Editing an antibody Fv against a Spirulina NfeD-like domain

The target is the NfeD-like C-terminal domain-containing protein from Spirulina.

Target sequence: MFNRNRQPSPRQFLNPWQGIATVYQTIHPNHPGRIYFQDSYWKAIAQNNQTIPSGATVEVLGRQGIELIVRQR

Starting Fv, numbered sequentially along each chain: VH: QVQLVQSGGGLVKPGGSLRLSCAASGFTISRSRLSWIRQAPGKGLEWVSDIDASDGDTEYADFVKGRLTISRDNVKNSMYLHMNSLRVEDTAVYYCARDKLGYFVWGQGTLVTVSA VL: EIVMTQSPGTLSLSPGETATLSCRASQMANTLLFAWYQQRRGQAPRLLIYGASNRYTDTPDRFRGSGSGTDFILTISRLEPEDFAVYYCQYVKNAITTFGQGTKLEIK

Here is the predicted structure of the unmutated complex.
């Protein structure tokens, strides 16, 4: 919640958007999927722009606009 | 207490229309996925449609063929199933459900009967 | 597209016995996205087991879920009269929900 960054980015929100999530709908290159994170559903894109299949466990790294940025574990 | 209270069912003739309603309490639908599931008399469960209430994104089963349309109203904390061009085979109990990571918490069900 | 196949279709047992219900997925399934439901006659389905093995609120401890991969089992020990109902498995793949066809547990 607290903004500790010294370089706020309008494209990303830091720090309540970190943690572990489950992919509900497959994430594709250039096409957001959906993840279940913190008891809610979110659109998500892969940090490396690769496919992450439904059912995978991902790490949420941050937010860019209305999408969360994730990395497959 | 999480509840889904359904209304809007009834008897209609083939070709008719109905709107089913599902009112949520105990949670705010705006970050939820909500689904419709139906069950014909003596038959199993058949998933119909769902909606992500945050952005209105929808999915439909193939058999729907554009005749059934899901919608939501986040202000009223409610979801709807708009049913058009109804056929006798659409006769079923229709359930709304909250989707939590691929499992459902169900409303009480609403009977739709399509009969000449 | 994933298919969930339940067996047996009907299981006839007496109170006090143990029921074993099977659900087979046509593809490898993530246990986190697998659930079991009970439907008593005239009622809405209710969630029994989520994440393949976790009992939902108010699910008695005689209900146990197990399995992984393609094979999932619901075991109901010390059957009570209210346990004679229809049971459905469910899986979600890529935002598409699929139910098994159901197993009817009836009094012998």
């Amino acid at each position: 919640m607290f903004n500790r960054n010294r370089q706020p980015s309008p494209r990303q929100f830091l720090n309540p958007w970190q943690g572990i999530a489950t992919v509900y709908q497959t994430i594709h290159p250039n096409h957001p999927g959906r993840i279940y994170f913190q008891d809610s559903y979110w659109k998500a894109i892969a940090q490396n722009n690769q496919t992450i299949p439904s059912g995978a466990t991902v790490e949420v790294l941050g937010r860019q606009g209305i999408e969360l940025i994730v990395r497959q574990r | 207490q999480v509840q889904l209270v359904q209304s809007g069912g009834g008897l209609v003739k083939p070709g008719g229309s109905l709107r089913l309603s599902c009112a949520a309490s105990g949670f705010t639908i705006s970050r939820s996925r909500l689904s419709w599931i139906r069950q014909a008399p003596g038959k199993g469960l058949e998933w119909v449609s769902d909606i992500d209430a945050s952005d209105g994104d929808t999915e439909y089963a193939d058999f729907v063929k554009g005749r059934l349309t899901i919608s939501r109203d986040n202000v009223k904390n409610s979801m709807y199933l708009h049913m058009n061009s109804l056929r006798v085979e659409d006769t079923a109990v229709y359930y709304c459900a909250r989707d939590k990571l691929g499992y459902f918490v169900w409303g009480q069900g609403t009977l739709v009967t399509v009969s000449a | 597209e994933i298919v969930m196949t339940q067996s047996p279709g009907t299981l006839s047992l007496s109170p006090g016995e143990t029921a074993t219900l099977s659900c087979r997925a046509s593809q490898m399934a993530n246990t986190l996205l697998f659930a079991w439901y009970q439907q008593r006659r005239g009622q809405a389905p209710r969630l029994l087991i989520y994440g393949a093995s976790n009992r939902y609120t108010d699910t008695p401890d005689r209900f146990r879920g197990s399995g992984s991969g393609t094979d999932f089992i619901l075991t109901i020990s010390r059957l009570e009269p209210e346990d004679f109902a229809v049971y459905y498995c469910q899986y979600v793949k890529n935002a598409i929900t699929t139910f098994g066809q159901g197993t009817k547990l009836e009094i012998k």

All structures and binding effects here are computed predictions, not laboratory measurements.

Step 1. Heavy-chain R31L with light-chain N94D and A95G is predicted to improve binding. In CDR-H1, position 31 gives up packing on target W42 and only grazes S40. In CDR-L3, D94 keeps the hydrogen bonds to target T26 and S54 and adds packing on S54. G95 retains the backbone hydrogen bond to target Y24 but loses packing on Y24 and Q25. No single edit can take the credit; all three enter the template.

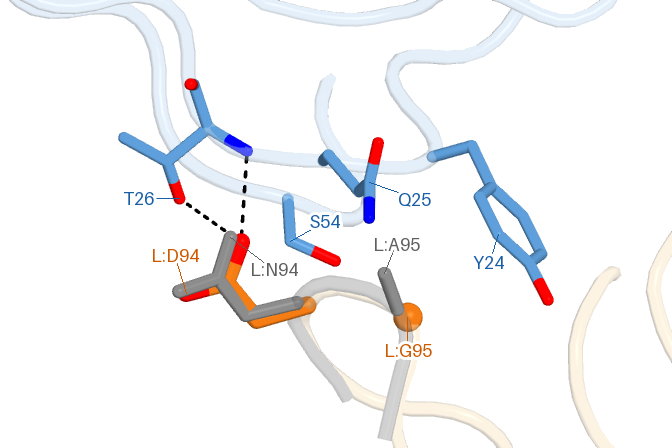
Light-chain N94D and A95G near target Y24, Q25, T26 and S54, with old side chains gray, new ones orange and target residues blue. These views use one predicted model apiece and draw its polar contacts as dashes; the text follows the consensus of the predictions, so the two can differ.

Step 2. The variant with heavy-chain D52Q and D55T and light-chain D94A is predicted to bind far less tightly than the template. It has no reliable pose. The edits remove two CDR-H2 carboxylates that pair with target R34, one also with K43, and the side chain that bonds to T26. Any of these losses could matter.

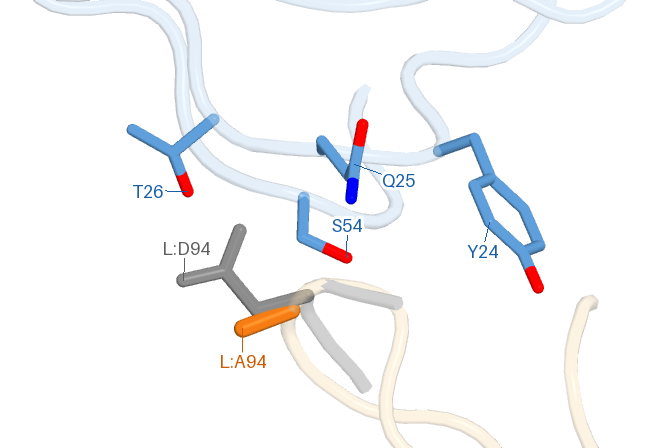
Light-chain D94A laid onto the earlier pose, near target Y24, Q25, T26 and S54.

Step 3. For heavy-chain R33L, the model estimates diminished binding. In CDR-H1, leucine keeps arginine's packing on target Y24 and Y41 and removes a positive charge near R34. Heavy-chain D55 loses its salt bridge to R34, while D57 gains one to K43. These contacts do not clearly explain the decline, and the template stays.

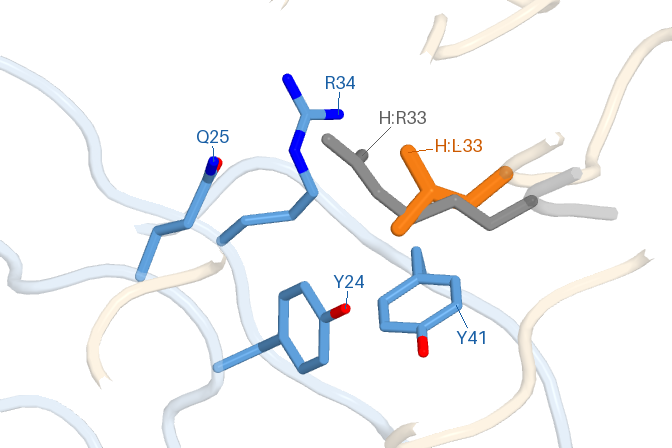
Heavy-chain R33L beside target Y24, Q25, R34 and Y41.

Step 4. Heavy-chain D99R, in CDR-H3, favors binding in the prediction. Arginine keeps the hydrogen bond to target Y24 and adds packing on Y24 and Y41, plausibly because its long chain and flat guanidinium suit aromatic rings. Heavy-chain R98 gains a salt bridge to target D39. Heavy-chain K100 takes over L101's backbone hydrogen bond to Y41, but loses packing on Y36 and D39. R99 joins the template.

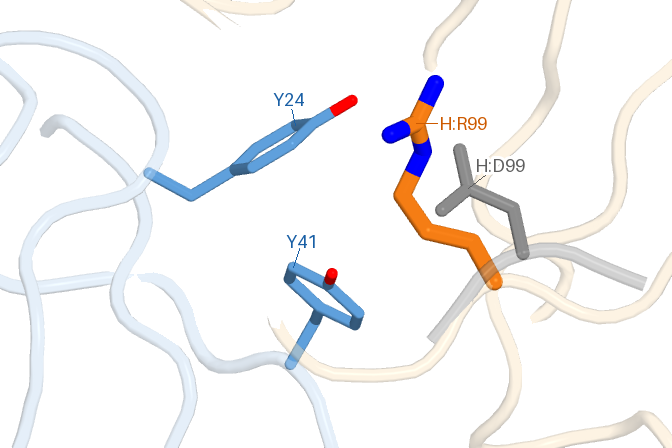
Heavy-chain D99R beside target Y24 and Y41.

Step 5. Heavy-chain D52R and K100R with light-chain L32E are predicted to impair binding severely. The pose is too uncertain to read. R52 puts a positive charge where aspartate paired with target R34, a plausible source of repulsion. R100 conserves the charge that met target D39, and E32 replaces a leucine that merely brushed T22.

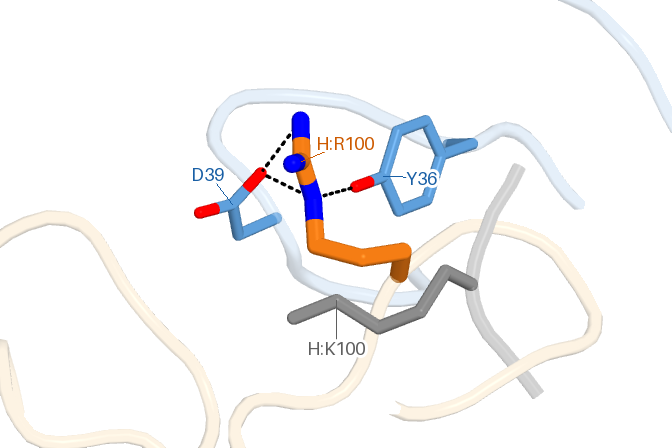
Heavy-chain K100R with target Y36 and D39.

Step 6. With heavy-chain D57S and light-chain L33F and D94N, the complex is modelled as much weaker than the template. S57 trades a salt bridge and packing on target R34 for a hydrogen bond. Of aspartate's contacts, N94 keeps only the bond to the target T26 backbone. F33, in CDR-L1, gains packing on target Y24 and G55, but the polar losses may outweigh it.

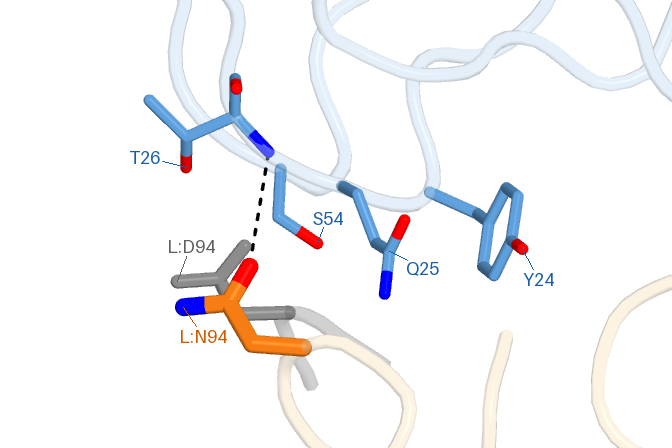
Light-chain D94N near target Y24, Q25, T26 and S54.

Step 7. For heavy-chain R33Y, the model estimates reduced binding. Tyrosine keeps the packing on target Y24 and Y41, adds packing on R34 and removes the like-charge pairing. The contacts look favorable and leave the loss unexplained. The template is unchanged.

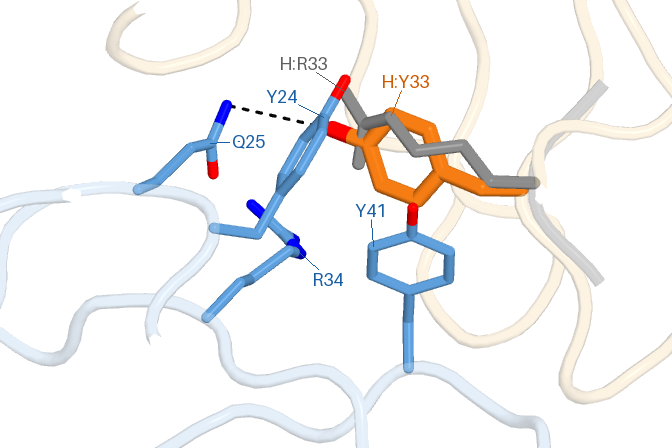
Heavy-chain R33Y beside target Y24, Q25, R34 and Y41.

Step 8. Heavy-chain R33L and R98K with light-chain L33F favor binding in the prediction. Heavy-chain L33 now packs on target R34 as well as Y24 and Y41, and K98 preserves the D39 salt bridge. Light-chain F33 packs on target Y24, S54 and G55, where leucine made only glancing contacts. Heavy-chain L31 gains packing on target S40 and W42, though D55 loses its R34 salt bridge. R33L and L33F each appeared in a losing variant, so context seems to matter. All three edits enter the template.

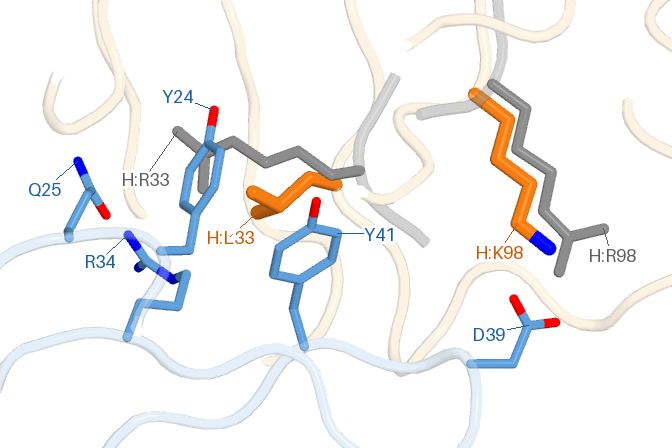
Heavy-chain R33L and R98K with target Y24, Q25, R34, D39 and Y41.

Step 9. Heavy-chain L33M, D57E and K98T are predicted to impair binding. M33 loses packing on target R34, while E57 preserves the salt bridges to R34 and K43. T98 makes no lasting contact, and heavy-chain K100 also lets go of target D39. Leaving that acidic loop residue without either lysine may explain the decline.

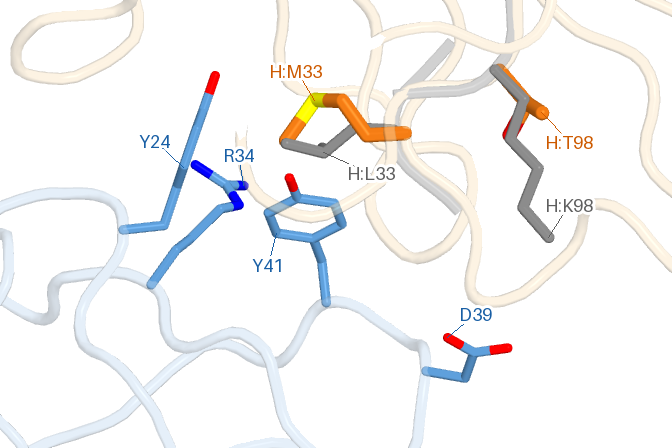
Heavy-chain L33M and K98T with target Y24, R34, D39 and Y41.

Step 10. The variant with heavy-chain K100H and L101M and light-chain D94Y is expected to bind far less tightly than the template. No dependable pose emerges. Mostly neutral histidine is a poor substitute for lysine opposite target D39. The other edits replace the leucine against target T22 and Y36 and the aspartate bonded to T26, so the cause stays open.

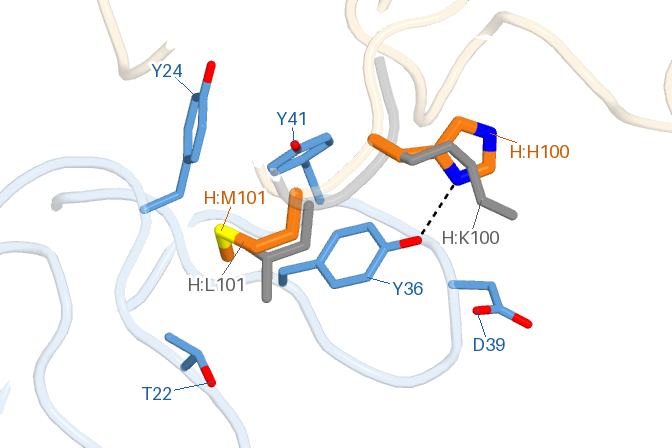
Heavy-chain L101M and K100H with target T22, Y24, Y36, D39 and Y41.

Step 11. For heavy-chain D57E and L101M with light-chain D94L, the model estimates sharply diminished binding. The pose is again unresolved. E57 retained its salt bridges in step 9, which points suspicion toward the other two edits. Leucine at 94 has no polar side-chain group to offer target T26.

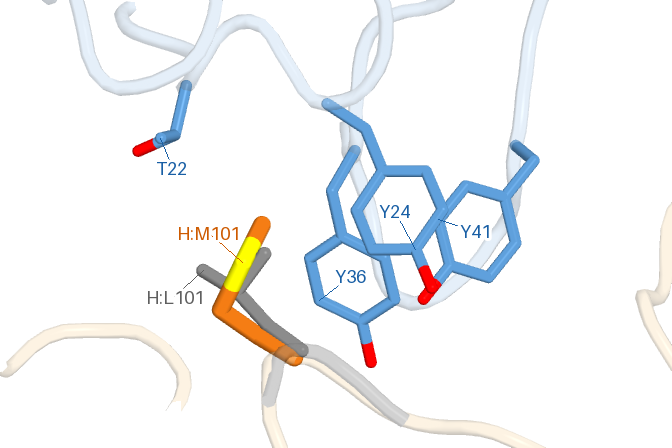
Heavy-chain L101M with target T22, Y24, Y36 and Y41.

Step 12. Heavy-chain D57T with light-chain D94H and G95A strongly disfavors binding in the prediction. T57 loses the salt bridges to target R34 and K43, and A95 makes no stable contact. H94 leaves target T26 to pack and hydrogen-bond with Y24 and Q25. Heavy-chain packing on R34 and Y41 also thins, suggesting a less favorable fit overall.

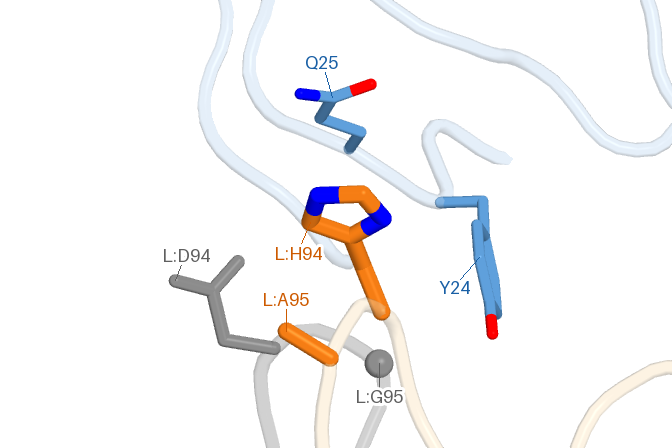
Light-chain D94H and G95A near target Y24 and Q25, with the old binder laid onto the new pose.

Step 13. Heavy-chain L33F and R99K with light-chain V92T are predicted to impair binding greatly. F33 keeps leucine's partners, and T92 in CDR-L3 still packs on target Y24. K99 holds Y24 but loses Y41, consistent with a role for arginine's broader end group. Such small contact changes do not account for so large a drop.

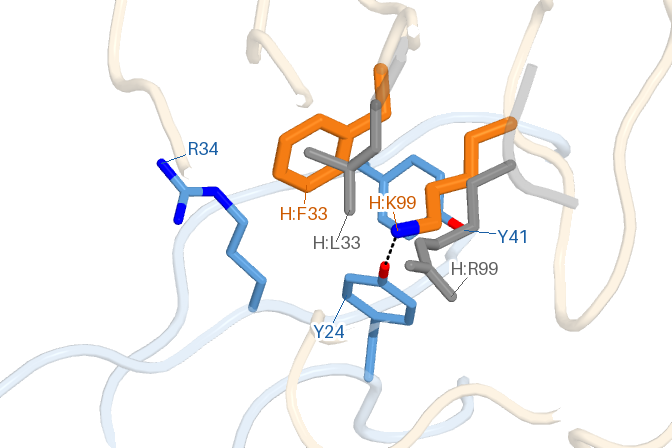
Heavy-chain L33F and R99K beside target Y24, R34 and Y41.

Step 14. The heavy-chain L31F variant is predicted to bind about as tightly as the template. Phenylalanine keeps the backbone hydrogen bond to target Y41 and the packing on W42, but loses S40. The larger ring appears tolerated without adding anything, and the template keeps leucine.

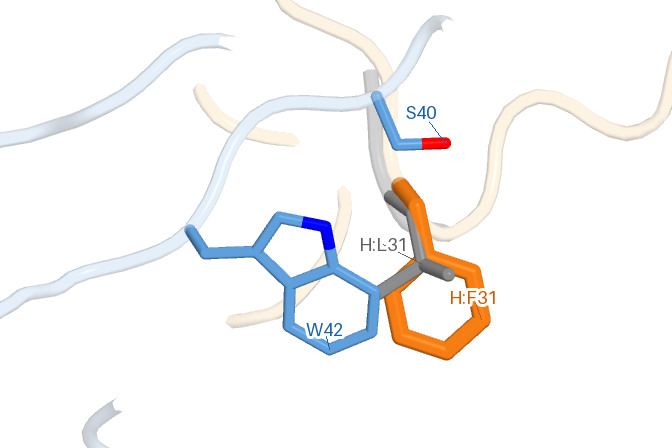
Heavy-chain L31F beside target S40 and W42.

Step 15. For light-chain D94F, the model estimates greatly diminished binding. Phenylalanine packs on target Y24 and Q25 but forfeits the hydrogen bonds to the backbone and side chain of T26. Packing elsewhere on target R34, Y41 and T22 also recedes. This lone edit suggests that a small polar side chain here anchors CDR-L3 in a way bulk cannot.

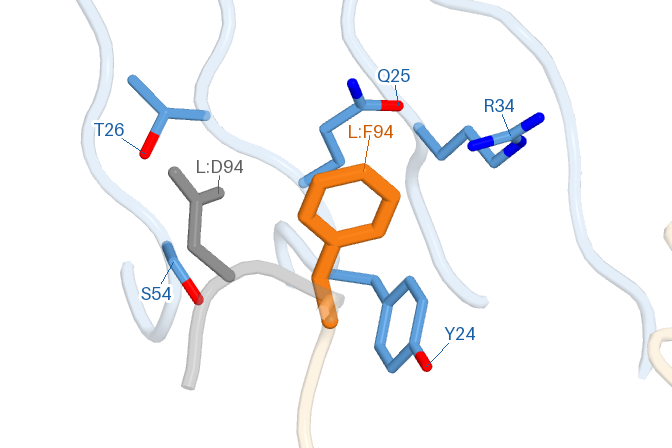
Light-chain D94F with target Y24, Q25, T26, R34 and S54.

Step 16. Heavy-chain L33Q, D57Q and R99L disfavor binding in the prediction. Q33 packs only on target Y41, and Q57 swaps its salt bridges for a hydrogen bond to R34. L99 packs on both target tyrosines but no longer hydrogen-bonds to Y24. Heavy-chain K98 also loses target D39, so the cost may be spread across several sites.

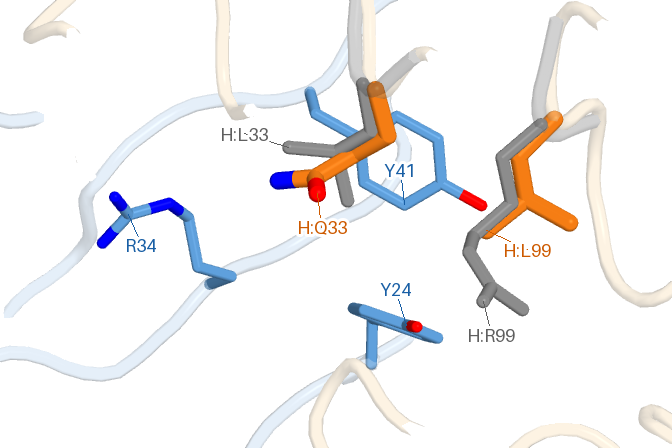
Heavy-chain L33Q and R99L beside target Y24, R34 and Y41.

Step 17. Heavy-chain D50V, D52Y and L101V are predicted to impair binding severely. Position 50, in CDR-H2, had little contact to lose. Y52 packs on target Y24, Q25 and R34 and hydrogen-bonds to Q25, but sacrifices the R34 salt bridge. The shorter V101 keeps target Y36 and loses T22. Heavy-chain L31 loses its hold on target S40, Y41 and W42, and the new tyrosine contacts apparently cannot compensate.

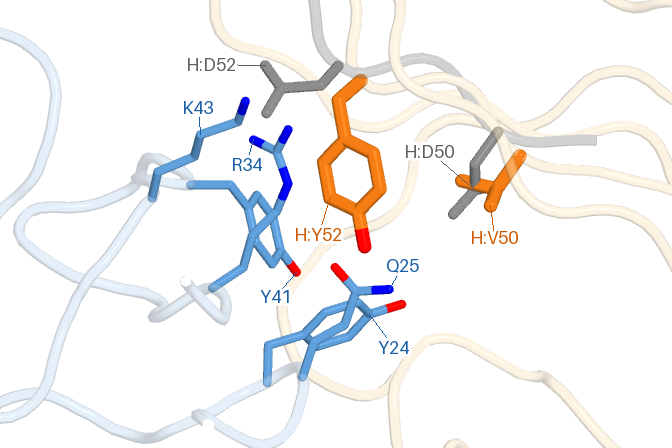
Heavy-chain D52Y and D50V with target Y24, Q25, R34, Y41 and K43.

The best design is the step 8 template, carrying heavy-chain R31L, R33L, R98K and D99R and light-chain L33F, N94D and A95G. Its interface is confidently modelled, and its predicted binding is far better than the start's.

Final sequence: VH: QVQLVQSGGGLVKPGGSLRLSCAASGFTISLSLLSWIRQAPGKGLEWVSDIDASDGDTEYADFVKGRLTISRDNVKNSMYLHMNSLRVEDTAVYYCAKRKLGYFVWGQGTLVTVSA VL: EIVMTQSPGTLSLSPGETATLSCRASQMANTLFFAWYQQRRGQAPRLLIYGASNRYTDTPDRFRGSGSGTDFILTISRLEPEDFAVYYCQYVKDGITTFGQGTKLEIK

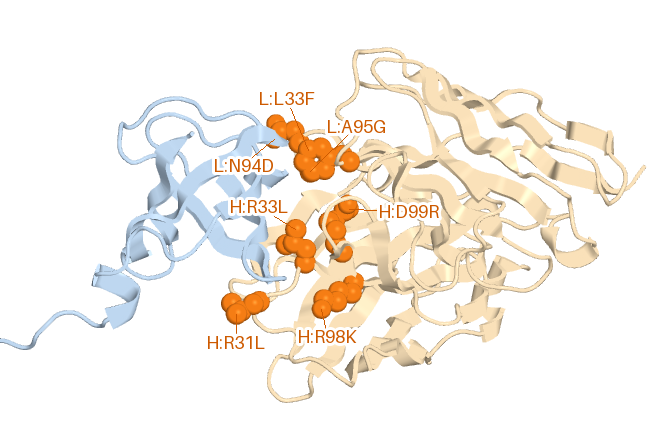
The final complex, with the target pale blue, the binder pale orange and side chains that differ from the start as orange spheres.

The predictions favor a binder that covers the target's strand residues Y24 and Y41 and matches the polar groups around them. Heavy-chain R99 has the clearest support, combining packing with a hydrogen bond. Heavy-chain L33 and light-chain F33 and V92 add nonpolar cover, though the leucine is favored only in combination. Heavy-chain L101 covers target T22 and Y36, while leucine or phenylalanine at heavy-chain 31 suits W42.

Around this core, the predictions favor acidic side chains at heavy-chain 52, 55 and 57 for target R34 and K43, and basic ones at heavy-chain 98 and 100 for D39, although that evidence comes from combined edits. Target T26 is best served by a small hydrogen-bonding residue at light-chain 94, aspartate in the best design. The changes to avoid are bulk at that position, neutralizing or reversing the paired charges, and trading polar anchors for extra packing.